Biochemist: The target is a putative restriction endonuclease domain-containing protein from Cyanophyceae, and the starting design is a 91-residue minibinder.

Target sequence: MTQVLVEKPAEQRILLHHISWQTFKNILMESGTDRRTRFAYCQGTLEIMSPLYRHENINRFIDDLIRTMTDELDIGMSKGGSTTLTRDDVEAGAEPDSCYYIQSEPLMRGRETIDLNAGDPPPDLVIEIDISTNSLDKRGLYAGLAVKEFWRFTGATMQFFVLQPSGAYQSVDQSPTFPWFPADKLTELLADRLELGETQTLRQFRAWVEQQIVAP

Starting design: MSIFDIMEDLADIFQSINDRGARIGDSPDPDINAKYSKMLLSIIKMLDRFDDDDFDEDEEQFLEEFEEIEEDFEELFEEIEEYEDLEEEED

How does this design sit on the target?

Structural biologist: It is largely helical, but the predictions give it no reliable position on the target. None of these binders has been made or assayed, so every structure and binding effect here is computed. Each variant is compared with the parent sequence, meaning the best design up to that point.

Biochemist: What do A22V and L47P do to the binder?

Structural biologist: Predicted binding is weaker. Valine adds bulk to a loop, while proline removes a backbone hydrogen-bond donor in helix 2 and may distort it. With neither design reliably placed, that remains an inference.

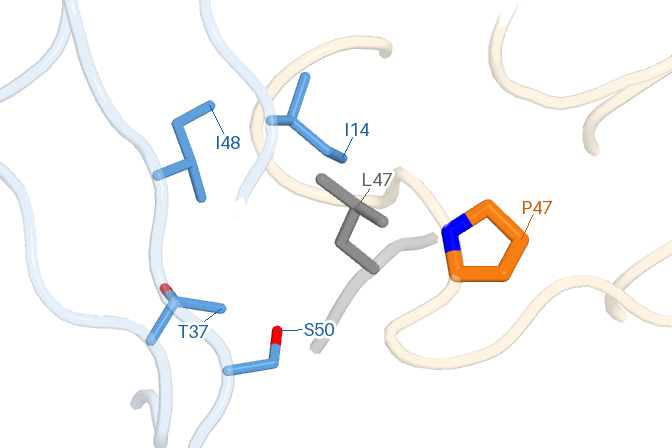
L47P near target Ile14, Thr37, Ile48 and Ser50, with the old side chain gray, the new one orange and target residues blue. Only one of the repeated predictions is pictured each time, with dashes for its possible hydrogen bonds; the description keeps to bonds found in a majority of the models.

Biochemist: How about N18Y, A22D, I44L and L47N?

Structural biologist: That set is expected to reduce affinity. Trading leucine for polar asparagine could cost helix 2 some hydrophobic surface, but there is no settled interface in which to weigh the four substitutions.

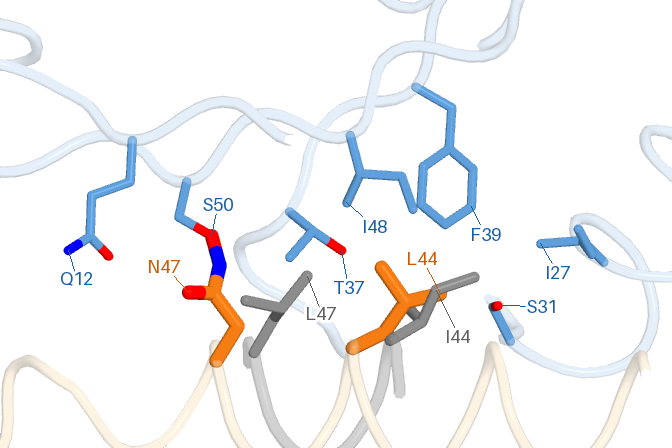
I44L and L47N near target Ile27, Phe39, Ile48 and Ser50.

Biochemist: And I43L alone?

Structural biologist: Computed binding is about the same. One hydrophobic isomer replaces another in helix 2, and the binder still lacks a defined docking site.

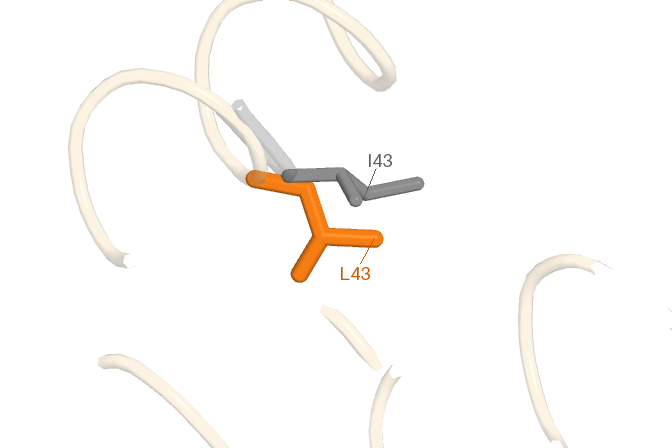
I43L, with no target residue close enough to be drawn.

Biochemist: What happens with I44F, D48E, D51F and D52Q?

Structural biologist: Expected affinity hardly moves. Adding two aromatic rings and removing some negative charge, from helix 2 to the start of helix 3, leaves the placement unresolved.

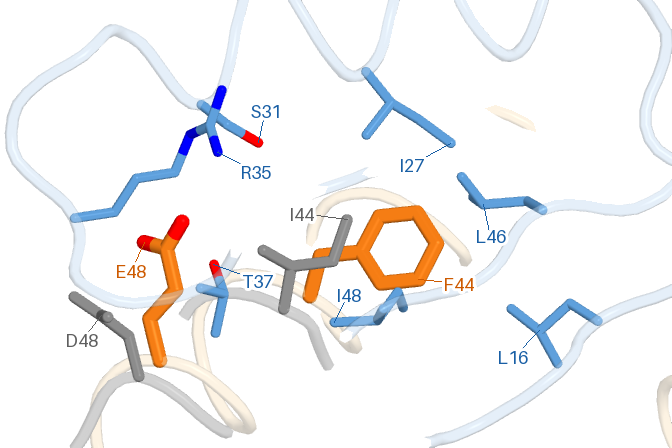
I44F and D48E near target Ile27, Arg35, Thr37 and Ile48.

Biochemist: How does I44M with F50I fare?

Structural biologist: It underperforms in silico. Helix 2 exchanges a branched side chain for a flexible one, and the following loop loses a ring. Both positions stay hydrophobic, and no dependable contacts explain the decline.

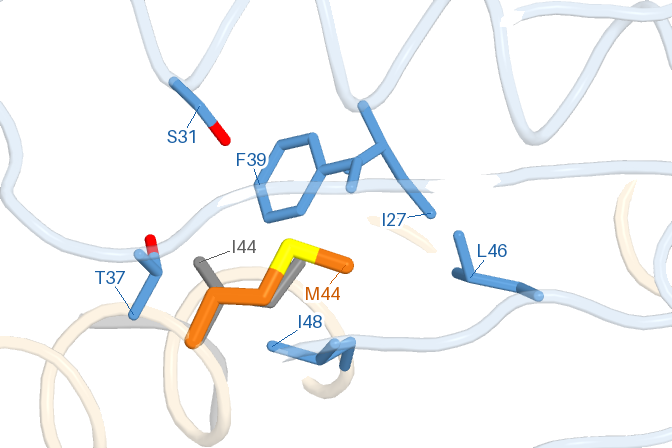
I44M near target Ile27, Phe39, Leu46 and Ile48.

Biochemist: Suppose I44M comes with N18D, S37D and F50L?

Structural biologist: Computed binding goes down. Two more carboxylates on an already acidic binder may be unfavorable, though its position is too uncertain to tell. The starting design remains the parent sequence.

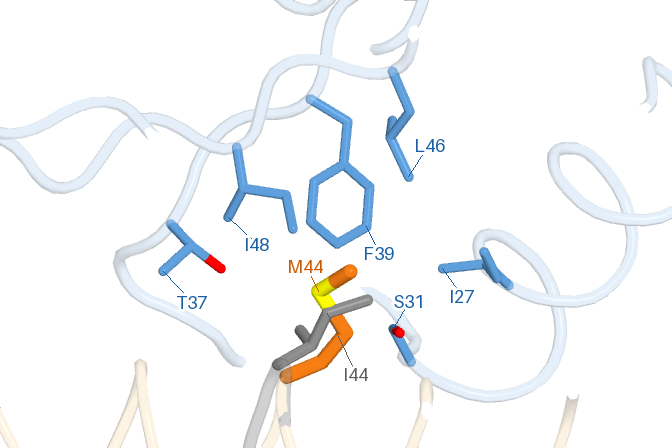
I44M in this combination, near target Ile27, Ser31, Phe39 and Ile48.

Biochemist: What about F14L, A22Y, S37N and L41V?

Structural biologist: Predicted binding is essentially unchanged. Two hydrophobic side chains shrink, a loop gains a ring and binder position 37 stays polar, with no clear binding mode emerging.

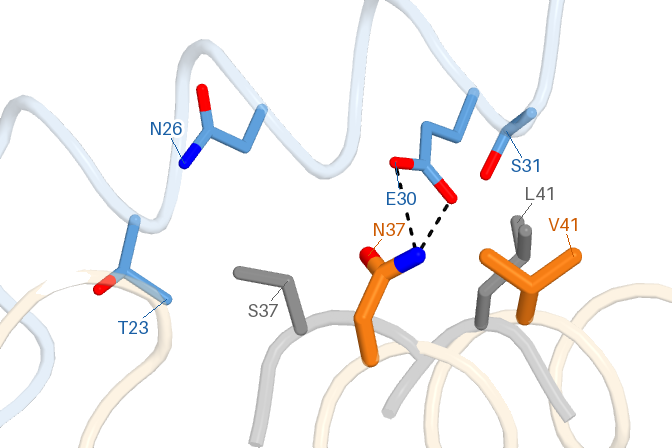
L41V and S37N near target Thr23, Asn26, Glu30 and Ser31.

Biochemist: And S37F together with I43L?

Structural biologist: Predicted binding is stronger, and this becomes the parent sequence. The binder now has a well-defined position, with its Phe37, in helix 2, lying against Thr23, Asn26, Ile27 and Glu30 of a target helix. A ring can cover that isoleucine and the carbon portions of its polar neighbors, as a small serine cannot. Binder Leu43 makes no lasting contact, and I43L alone changes little, so S37F is the likely cause.

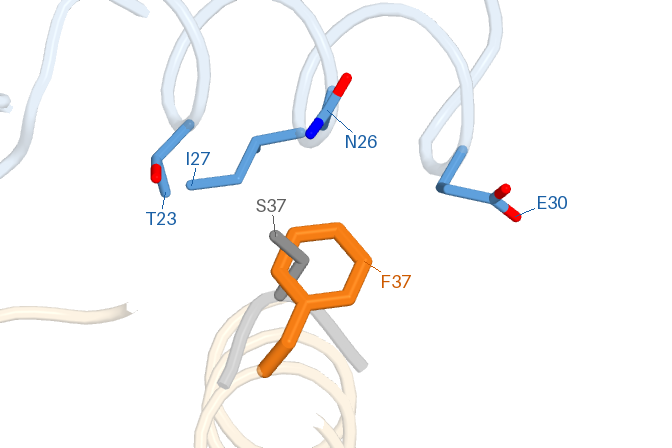
S37F beside target Thr23, Asn26, Ile27 and Glu30.

Biochemist: From there, what do F4A, F14K, L40H and D52Y do?

Structural biologist: Computed binding goes down sharply, and the defined placement is lost. In the parent sequence, binder Phe4 touches target Pro9, binder Phe14 covers target Ile14 and Leu16, and binder Leu40 also meets Leu16. Binder Asp52 only grazes target Lys8. Putting lysine and histidine against a hydrophobic strand plausibly does much of the damage, but no substitution is isolated.

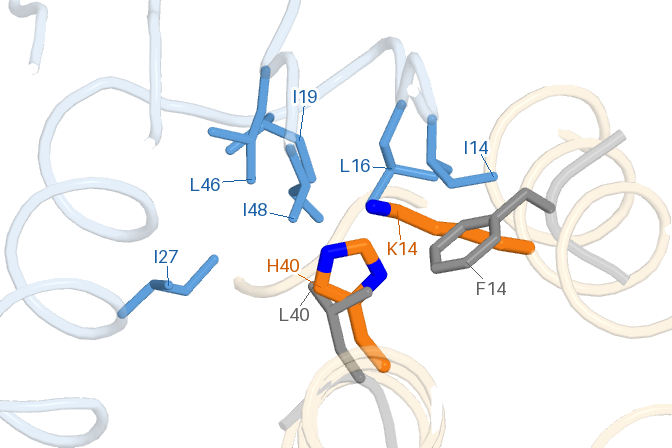
F14K and L40H laid onto the parent sequence's pose, near target Ile14, Leu16, Ile19 and Ile27.

Biochemist: What does L41M do by itself?

Structural biologist: It is expected to enhance affinity, and it is carried forward. Leu41 in binder helix 2 rests against target Ile27 and Glu30. Methionine keeps both and also reaches target Ser31, so its longer, unbranched chain seems to follow the target helix better.

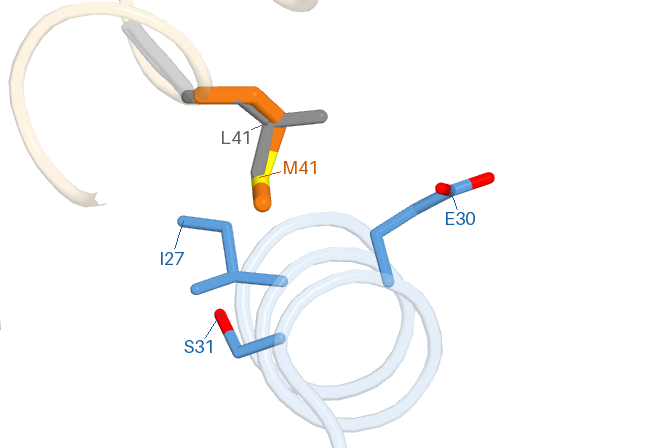
L41M beside target Ile27, Glu30 and Ser31.

Biochemist: How about I44V with D48E?

Structural biologist: This variant is expected to be a weaker binder and is set aside. Binder Ile44 nestles among target Ile27, Phe39 and Ile48, whereas valine, one carbon smaller, reaches only Phe39. Binder Leu40 also loses target Leu16, and binder Met41 loses target Ser31. The new glutamate adds contacts with target Arg36 and Thr37, so poorer filling of the hydrophobic patch is the likelier explanation.

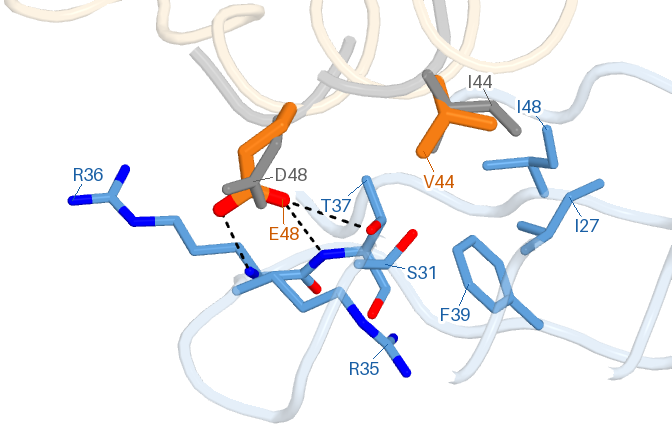
D48E and I44V near target Ile27, Arg35, Arg36, Thr37, Phe39 and Ile48.

Biochemist: And F14Y with D54V?

Structural biologist: The pair underperforms in silico. In binder helix 1, tyrosine keeps target Leu16 but exchanges target Ile14 for Ile19, and binder Leu40 loses its hold on Leu16. Binder position 54 has no stable contact either way. The added hydroxyl may suit this nonpolar surface poorly, although an indirect effect of the valine is possible.

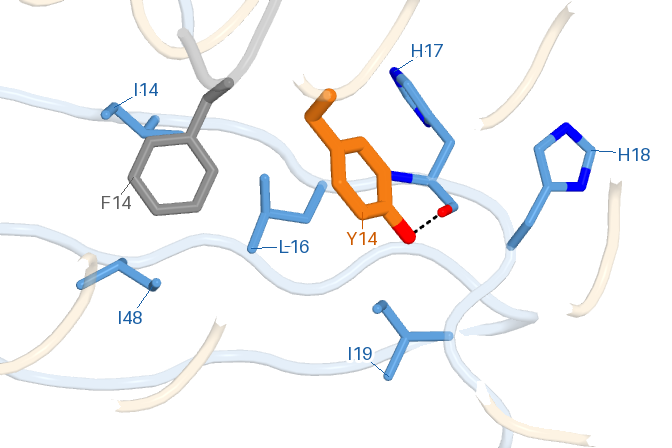
F14Y near target Ile14, Leu16 and Ile19.

Biochemist: What comes of D48E with E84L?

Structural biologist: Computed binding goes up, and both join the parent sequence. Asp48, in binder helix 2, already touches target Arg35 and hydrogen-bonds to the backbone of target Arg36 and Thr37. The longer glutamate keeps these contacts, lies against Arg36 and Thr37, and adds a hydrogen bond to the Thr37 side chain. An acid with more reach plausibly suits this arginine-rich loop.

The binder also shifts. Its Phe4 moves from target Pro9 to Gln12, and its Gln15 meets target His17 and bonds to that residue's backbone, while its Met7 and Phe14 lose target Gln12 and Ile14, respectively. Leu84, in binder helix 4, makes no persistent contact, which points toward D48E without proving it.

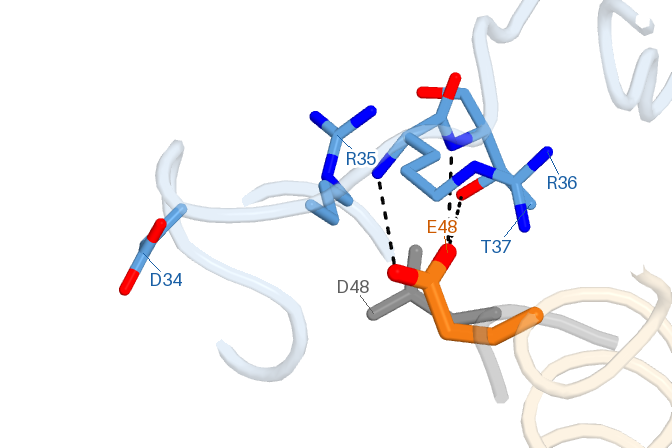
D48E beside target Asp34, Arg35, Arg36 and Thr37.

Biochemist: What about A22Q alone?

Structural biologist: Predicted binding stays level, so the parent sequence stands. Neither alanine nor glutamine at this binder loop position engages the target consistently.

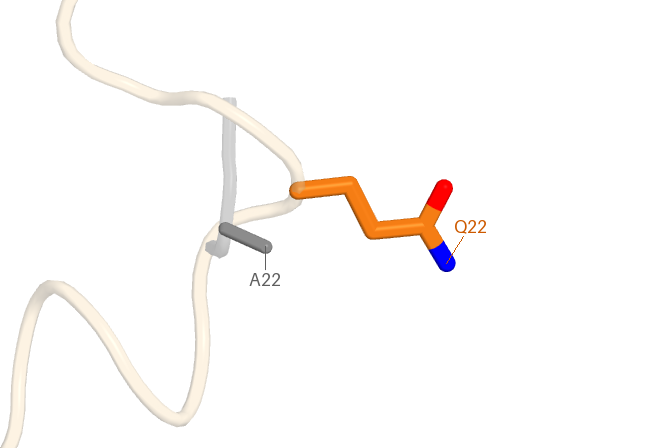
A22Q, with no target residue near enough to be shown.

Biochemist: And A22Q combined with L47A, F50L and D56E?

Structural biologist: This variant outperforms the parent sequence in silico, and all four are kept. Binder Leu47 lies against target Ile14, Ile48 and Ser50; alanine gives up that packing, but its backbone hydrogen-bonds to Ser50. In the following loop, binder Phe50 has no regular partner, whereas leucine touches target Gln12 and Ser50 and bonds through its backbone to target Arg36.

Elsewhere, binder Met7 gains target Ile14, and binder Asp52 meets target Tyr53 and hydrogen-bonds to its backbone. Binder positions 22 and 56 remain unengaged. The smaller side chains at 47 and 50 may let the backbone settle closer, but their contributions cannot be separated.

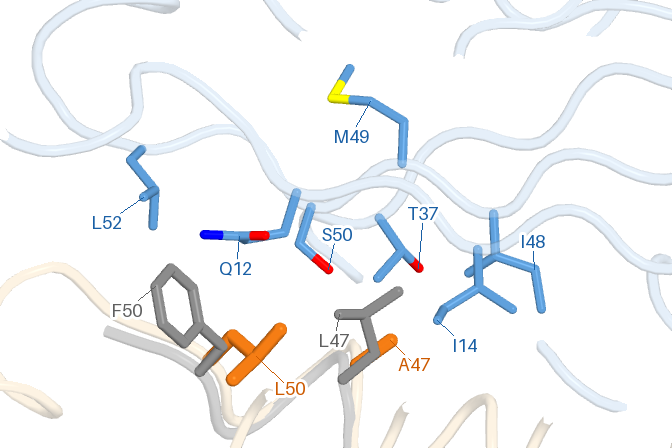
L47A and F50L near target Gln12, Ile14, Ile48 and Ser50.

Biochemist: What is the effect of S2N and M7Q?

Structural biologist: Predicted binding is far weaker, and the binder can no longer be placed reliably. In the parent sequence, Ser2 makes no sustained contact, while Met7 in helix 1 leans on target Ile14. A polar amide is probably a poor partner for that isoleucine, making M7Q the main suspect.

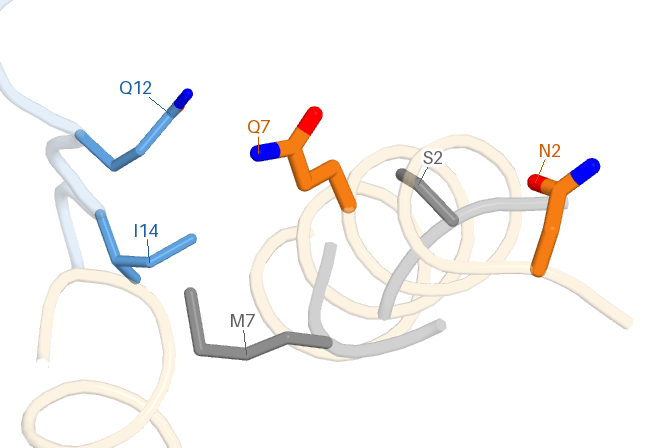
M7Q and S2N laid onto the parent sequence's pose, near target Gln12 and Ile14.

Biochemist: How do F4Y and F37M fare?

Structural biologist: Expected affinity is about the same, and neither is adopted. Binder Tyr4 keeps target Gln12 but loses target Ile14, which binder Ala11 also loses. Binder Met37 keeps target Asn26 and Ile27 but not Glu30. Meanwhile, binder Met41 regains target Ser31, and binder Glu56 forms a salt bridge with target Lys8. These gains may offset the losses, and a ring at binder position 37 appears dispensable in this setting.

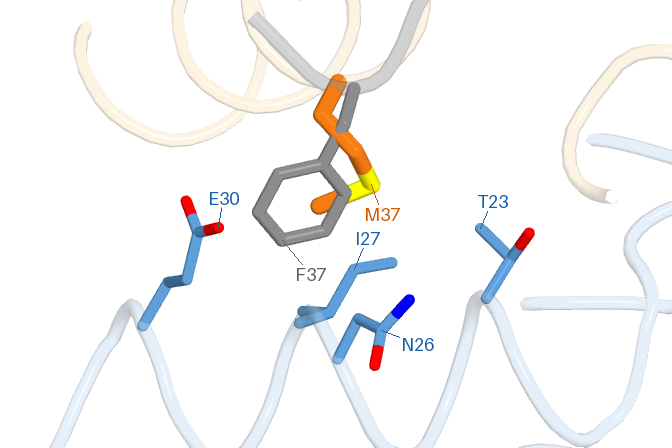
F37M beside target Thr23, Asn26, Ile27 and Glu30.

Biochemist: Which design is best overall?

Structural biologist: The one carrying A22Q, S37F, L41M, I43L, L47A, D48E, F50L, D56E and E84L. Its predicted binding is far stronger than the starting design's, and its interface is modelled with confidence.

Final design: MSIFDIMEDLADIFQSINDRGQRIGDSPDPDINAKYFKMLMSLIKMAERLDDDDFEEDEEQFLEEFEEIEEDFEELFEEIEEYLDLEEEED

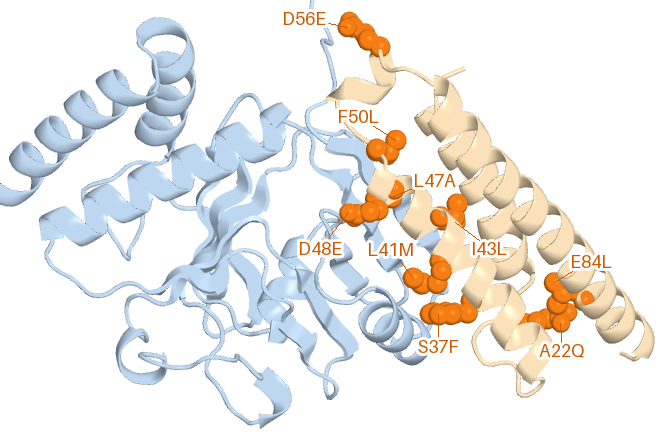
The whole final complex, with the target pale blue, the binder pale orange and side chains that differ from the start as orange spheres.

Biochemist: So what does this target want from a binder?

Structural biologist: The predictions favor a hydrophobic face built from two helices and edged with hydrogen bonds. On binder helix 2, that means a large nonpolar side chain at 37, with Leu40 and Met41, covering the target helix around Ile27 and Glu30. Binder Ile44 fills the patch formed by target Ile27, Phe39 and Ile48. On helix 1, nonpolar Phe4, Met7, Ala11 and Phe14 cover the target strand bearing Ile14 and Leu16.

At the edges, the favored design has glutamate at 48 against the target's Arg35 to Thr37 loop, flanked by a small residue at 47 and leucine at 50. Binder Gln15 and Asn18 bond to the backbone of target His17, binder Asp26 to target Ser20, and binder Asp52 to the backbone of target Tyr53.

The predictions argue against polar or charged side chains at binder positions 7, 14 and 40, even tyrosine at 14, and against shortening binder Ile44. Each of those warnings is inferred from variants carrying more than one substitution.